# Side-chain preferences of a minibinder against a PqqD family protein

The surface covered by the binder consisted mainly of β-strands and their connecting loops, with exposed hydrophobic side chains among polar and acidic ones. It belonged to a PqqD family protein from Lactobacillales.

Target sequence: MFELLLDTEFLTFSDQAVLVKEGYIFEINETGEEIIRMIIKGNDIDDIKLYLFEKFNVVDKHELDNDVDNFVEFLLKNELARRVL

Starting minibinder, 92 residues: SKEEAFEKAKQKLWMAFIALMREENLSEEAQDIMVAIAQAVIAKLQEGEEPDVDEIIEENVKGKEDIISEEIVEKVRKILEKILKEYEEDLN

On the target, L11, F13 and I25 offered nonpolar packing, E9 and E27 negative charge, and S14, D15 and Q16 hydrogen-bonding partners. The binder met them with its first two helices. Nothing was measured: all structures and effects on binding were computed. Each design was made from, and compared with, the best one so far, termed the incumbent. All mutations were in the binder.

## Design 1: R22N

In helix 1, R22 formed a salt bridge with target E9. The binder was changed by R22N, and what followed was a predicted impairment of binding. N22 had no stable target contact, probably because the short, neutral amide could replace neither the reach nor the charge of arginine. The starting design remained the incumbent.

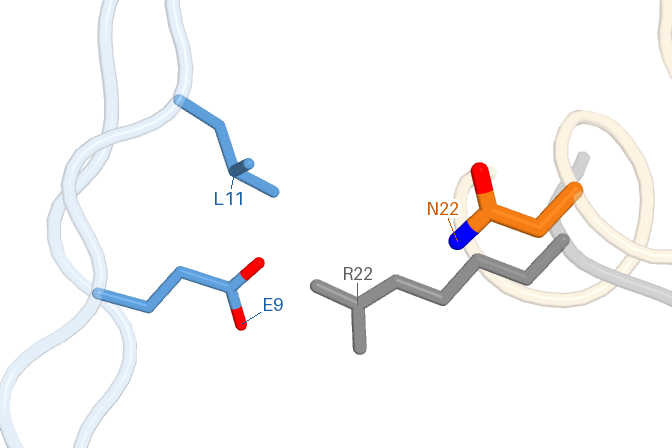
R22N beside target E9 and L11, with the old side chain in gray, the new one in orange and target residues in blue. The close-ups each come from a single predicted structure, whose polar contacts are dashed; the discussion ignores those that don't recur across predictions.

## Design 2: Q11F and D32E

Q11, in helix 1, lay against target Y24 and I25 and hydrogen-bonded to the I25 backbone; D32, in helix 2, hydrogen-bonded to target S14. When Q11F and D32E were examined, the prediction was greatly reduced binding. The binder could not be placed reliably. Phenylalanine's side chain cannot make the backbone bond, and glutamate may have overreached S14, so either could have been responsible.

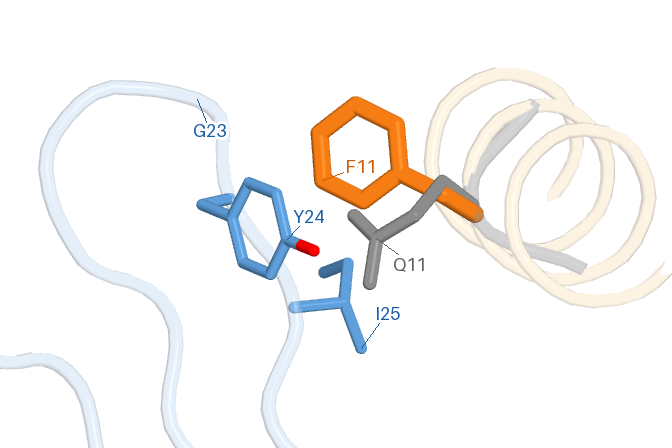
Q11F, overlaid on the incumbent's pose, near target G23, Y24 and I25.

## Design 3: R22K, D32Q and Q39K

These mutations altered the salt bridge to target E9, the bonds to target S14, and those from Q39 in helix 2 to target Q16 and the D15 backbone. The variant was predicted to bind far more loosely than the incumbent. No dependable complex emerged. Although lysine preserved the charge at position 22, reshaping three polar contacts together may have disrupted their geometry.

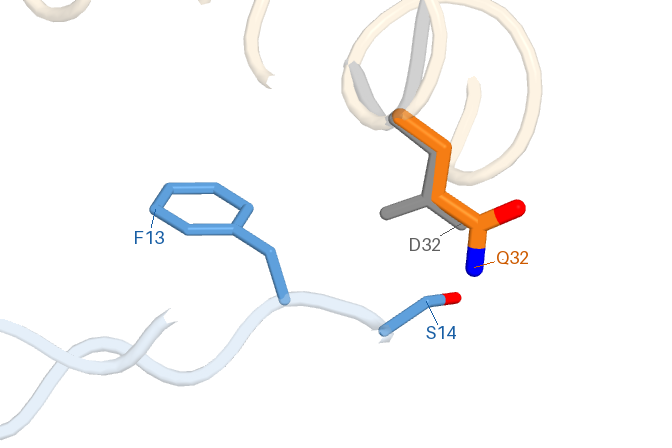
D32Q, superimposed on the incumbent's pose, beside target F13 and S14.

## Design 4: K10Y and I18P

Within helix 1, K10 formed a salt bridge with target E27, and I18 rested on target L11. The expected effect of K10Y and I18P on affinity was strongly detrimental. The binding mode became uncertain. Tyrosine removed a complementary charge, while proline, lacking a backbone amide hydrogen, may have distorted the helix.

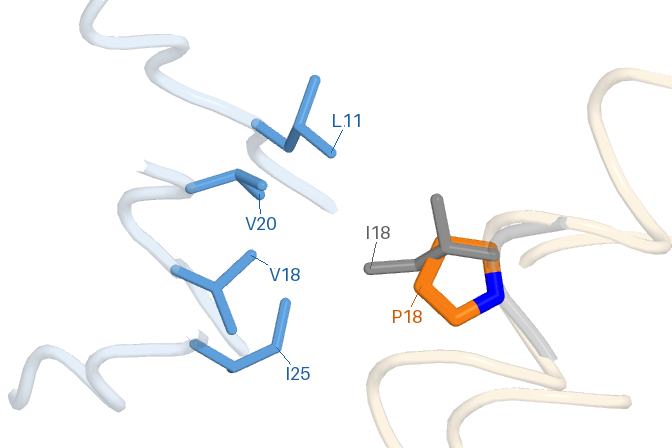
I18P, laid onto the incumbent's pose, with target L11, V18, V20 and I25.

## Design 5: L13I and L26A

Neither L13 in helix 1 nor L26 in the following loop made a persistent target contact. Changing the binder by L13I and L26A enhanced predicted binding, and this design became the incumbent. Both positions stayed out of the interface, but binder W14 gained packing against target V18. The β-branched isoleucine may have shifted the neighboring tryptophan, although its effect was not separated from that of L26A.

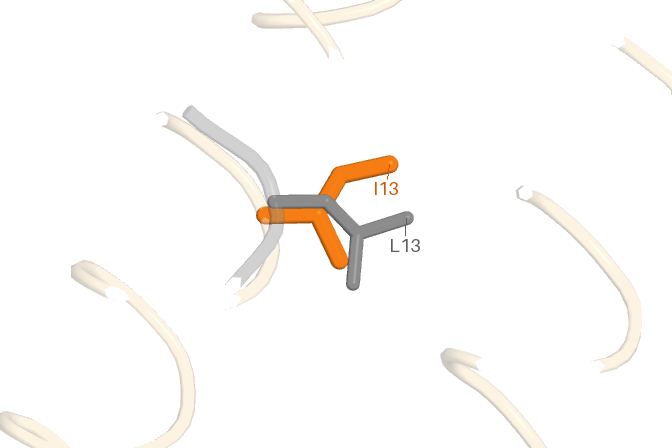
L13I, with no target residue near enough to be drawn.

## Design 6: Q31K, I42L and K85E

In helix 2, Q31 lay against target F13 and I42 grazed target E27; K85, in helix 4, had no regular target partner. Evaluation of the three mutations predicted enhanced binding, and all were carried forward. K31 still met F13, L42 still grazed E27, and E85 remained uninvolved. Lysine's methylene groups can pack against an aromatic ring, but the unchanged contacts did not explain the gain.

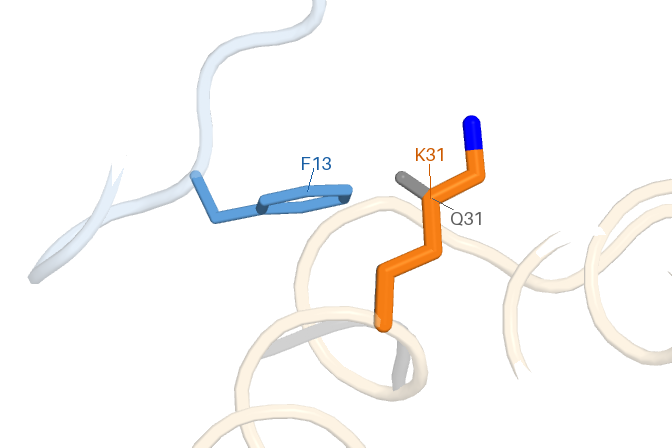
Q31K next to target F13.

## Design 7: Q11D, M21E and V35K

Q11 engaged target Y24 and I25, while M21 in helix 1 and V35 in helix 2 both covered target F13. With all three replaced, modelled binding was much looser than the incumbent's. No credible placement was found. Putting charges against the phenyl ring probably carried a desolvation cost, and aspartate may have been unable to reproduce glutamine's backbone bond.

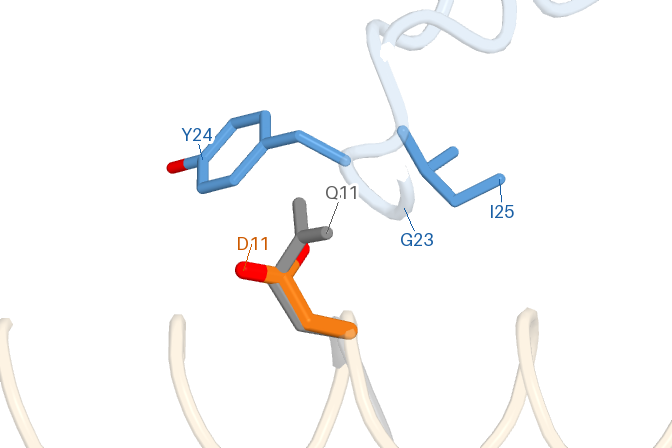
Q11D, overlaid on the incumbent's pose, with target G23, Y24 and I25.

## Design 8: A19D

A19 sat in helix 1 without a lasting target contact. No appreciable effect on affinity was expected from A19D, and it was not retained. D19 also found no partner, suggesting that a charge was tolerated here because it lay outside the interface.

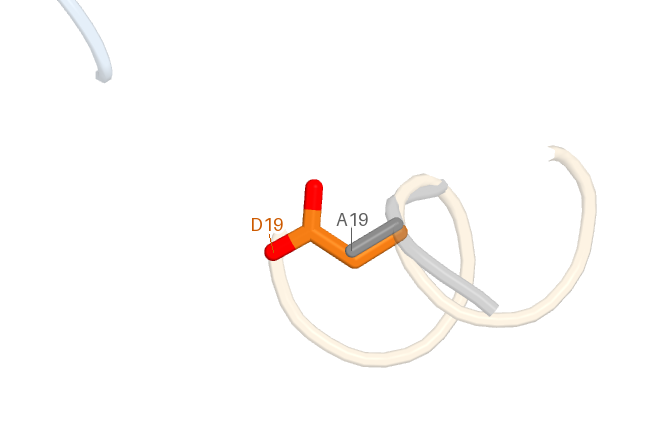
A19D, with no target residue within drawing range.

## Design 9: R22H and K31R

R22 paired with target E9, and K31 leaned on target F13. Introducing R22H and K31R led to a predicted impairment of binding. R31 preserved the packing, whereas H22 lost the salt bridge. Since histidine is shorter than arginine and mostly neutral, that loss was the likelier cause, in agreement with design 1.

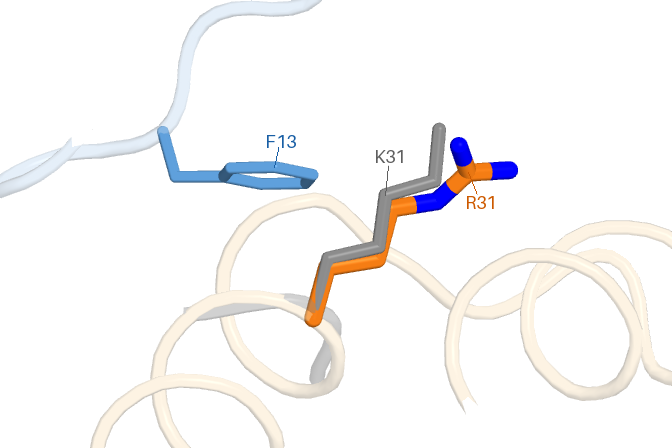
K31R beside target F13.

## Design 10: E7L and K10E

In the incumbent, E7 of helix 1 hydrogen-bonded to target Y24, and K10 paired with target E27. For E7L with K10E, the prediction was sharply reduced binding. The binder's position was left unresolved. Leucine's side chain cannot accept a hydrogen bond, and the reversed charge at position 10 probably repelled E27.

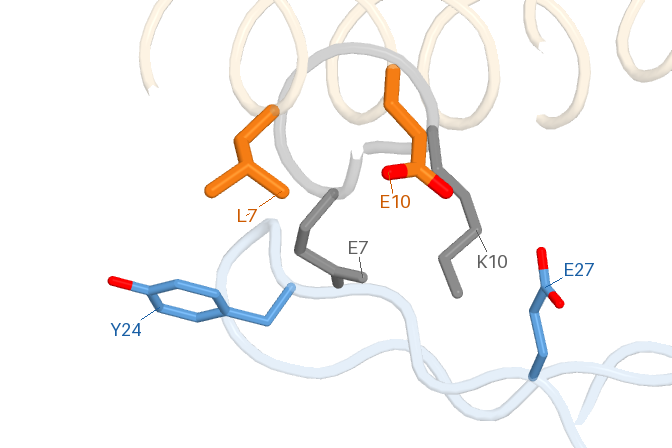
K10E and E7L with target Y24 and E27.

## Design 11: A38L

A38, in helix 2, had no sustained contact with the target. The A38L variant was predicted to bind more tightly than the incumbent and replaced it. L38 made no such contact either, so the interface offered no direct explanation. The larger side chain might have improved packing within the binder.

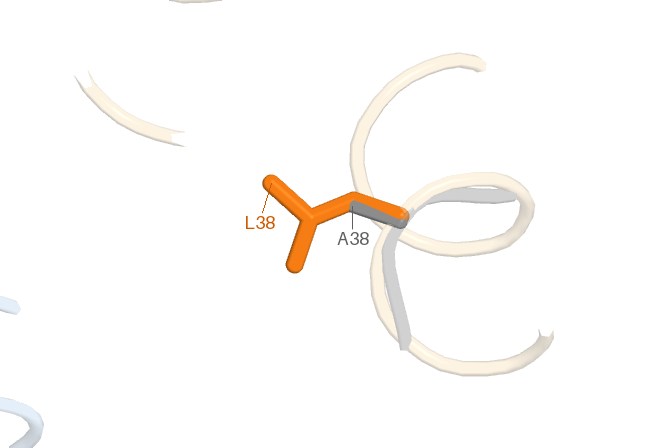
A38L, with no target residue close enough to appear.

## Design 12: E7L and Q11M

E7 bonded to target Y24, and Q11 to the backbone of target I25. The computed effect of E7L and Q11M on affinity was severely detrimental. M11 still lay against Y24 and I25, but both hydrogen bonds were gone and L7 had no stable partner. Nonpolar packing alone was apparently insufficient along this strand.

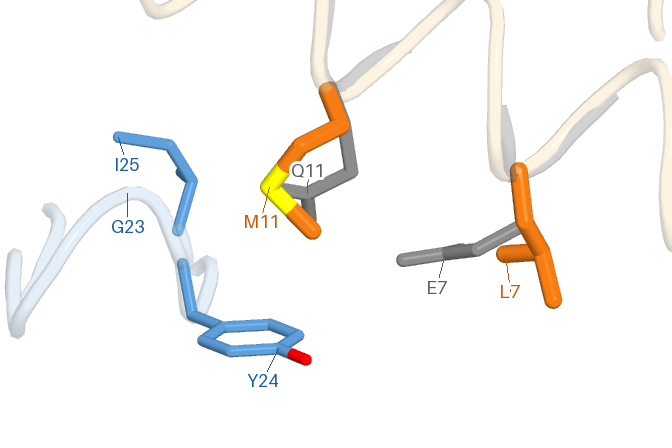
Q11M and E7L near target G23, Y24 and I25.

## Design 13: E7D, I18Y and D32H

E7, I18 and D32 contacted target Y24, L11 and S14, respectively. The binder was changed at all three, and a large impairment of predicted binding followed. The complex could not be modelled with confidence. Aspartate may have fallen short of Y24, tyrosine may have crowded L11, and histidine may have fitted the S14 loop poorly.

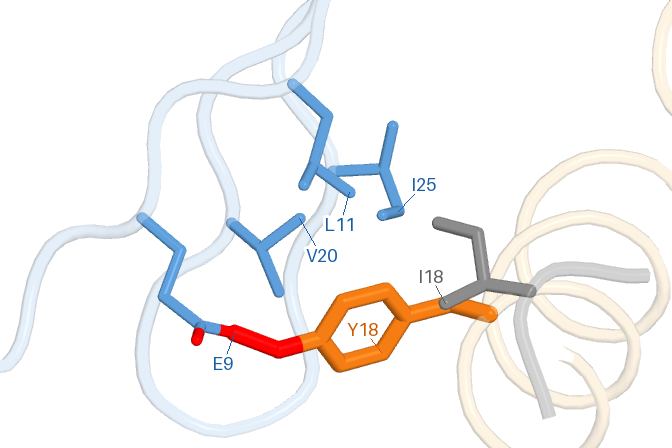
I18Y among target E9, L11, V20 and I25.

## Design 14: R22L and V35T

R22 supplied the salt bridge to target E9, and V35 sat against target F13. Assessment of R22L with V35T predicted greatly reduced binding. L22 lost hold of the target, and T35 only brushed F13. Threonine resembles valine in shape but exchanges a methyl for a hydroxyl, so poorer hydrophobic packing plausibly compounded the missing salt bridge.

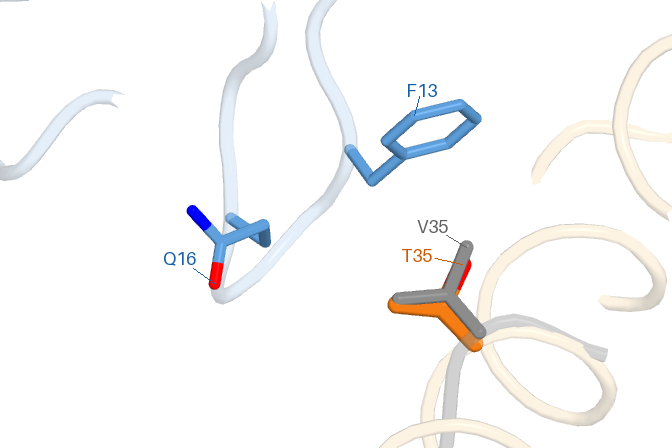
V35T with target F13 and Q16.

## Design 15: E7S, V35I and L42R

E7 bonded to target Y24, V35 met target F13, and L42 lightly touched target E27. The triple mutant was modelled as a far looser binder than the incumbent. I35 maintained its packing, but S7 lost Y24, R42 skimmed target Q16, and binder Q39 no longer bonded to Q16. Serine was probably too short, and arginine may have disturbed Q39, although neither was tested alone.

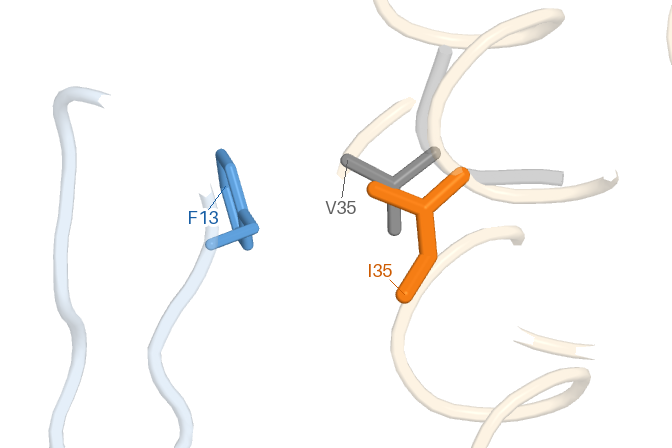
V35I beside target F13, with the previous binder laid onto the new pose.

## Design 16: N92Q

N92, the C-terminal residue, did not consistently touch the target. N92Q had essentially no expected effect on affinity, and the incumbent stood. Q92 was equally uninvolved, as seemed reasonable for a conservative exchange at the chain's end.

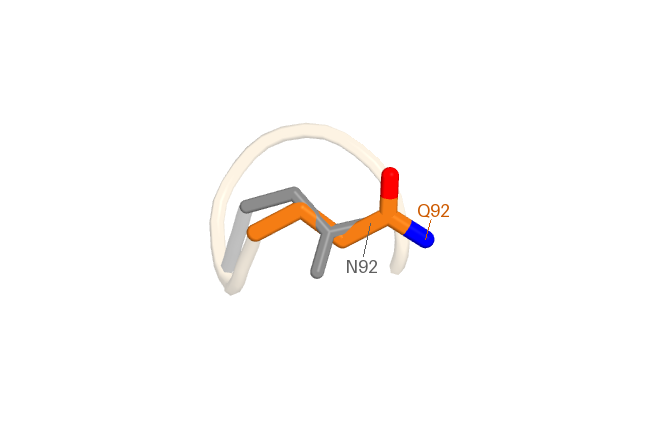
N92Q, with no target residue near enough to show.

## Design 17: K10G and L42N

K10 formed its salt bridge with target E27, which L42 touched only marginally. Replacing them with glycine and asparagine impaired predicted binding. Neither new residue held a target contact. The lost charge pair was a likely cause, perhaps aggravated by glycine's low helix propensity.

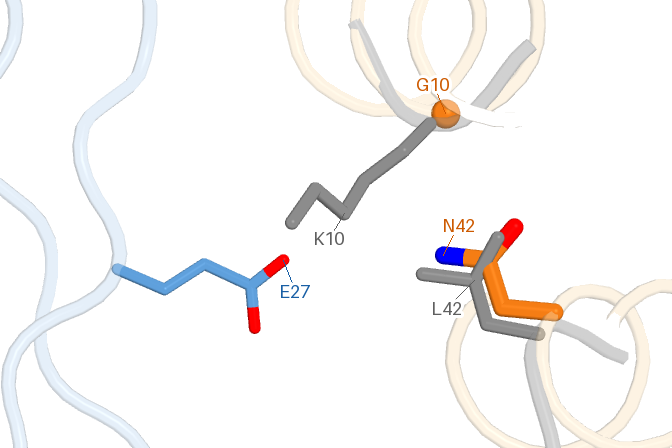
K10G and L42N near target E27.

## Design 18: E7L, K10F and V35F

E7, K10 and V35 engaged target Y24, E27 and F13, respectively. When their replacements were examined together, the prediction was much weaker binding. No trustworthy arrangement was obtained. Two polar partners had been removed, and phenylalanine may have been too bulky for the space valine occupied.

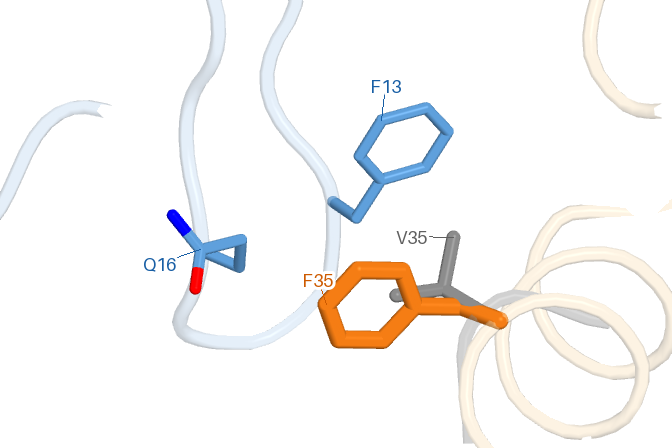
V35F beside target F13 and Q16.

## Design 19: K10E, M21Y and D32I

K10 paired with target E27, M21 rested on target F13, and D32 bonded to the backbone of target S14. The variant was expected to bind far more loosely than the incumbent. Its orientation on the target was uncertain. Repulsion from E27, crowding at F13 and isoleucine's inability to replace the hydrogen bond could each have contributed.

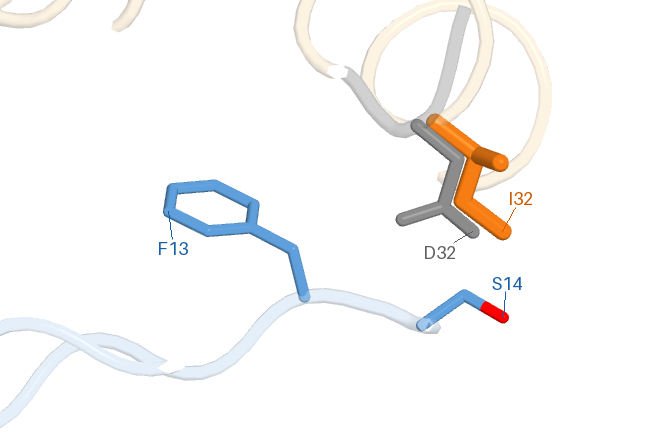
D32I, superimposed on the incumbent's pose, with target F13 and S14.

## The resulting binder and the target's preferences

Design 11 was the best overall, with a confidently modelled interface and predicted binding far better than that of the starting design. It carried L13I, L26A, Q31K, A38L, I42L and K85E.

Final sequence: SKEEAFEKAKQKIWMAFIALMREENASEEAKDIMVAILQAVLAKLQEGEEPDVDEIIEENVKGKEDIISEEIVEKVRKILEKILEEYEEDLN

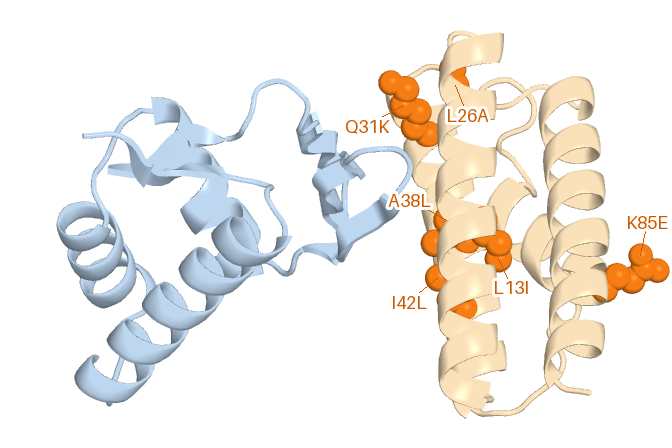
The final complex, with the target in pale blue, the binder in pale orange and side chains that differ from the start as orange spheres.

The predictions favored a hydrophobic center on helices 1 and 2. Binder W14 spanned target F13, Q16, V18 and I25 and hydrogen-bonded to E27, while binder M15 covered target G23 and I25; neither was mutated, so their importance was inferred from structure alone. Aliphatic I18 met target L11, and binder M21, K31 and V35 surrounded target F13, with a compact nonpolar side chain apparently best suited to position 35.

Around this center, the predictions favored long, positive side chains at binder positions 10 and 22, opposite target E27 and E9. They also favored retaining hydrogen bonds from the binder's acidic E7 and D32 to target Y24 and the S14 backbone, and from its amides Q11 and Q39 to the target's I25 backbone and Q16. Of these residues, only R22 was mutated alone.

Designs that removed these polar partners, placed charged or bulky groups at positions 18, 21 or 35, or put proline in helix 1 were disfavored, mostly on evidence from combined mutations. The predicted gains came from changes at the edge of the interface or outside it, with the central packing and both salt bridges preserved.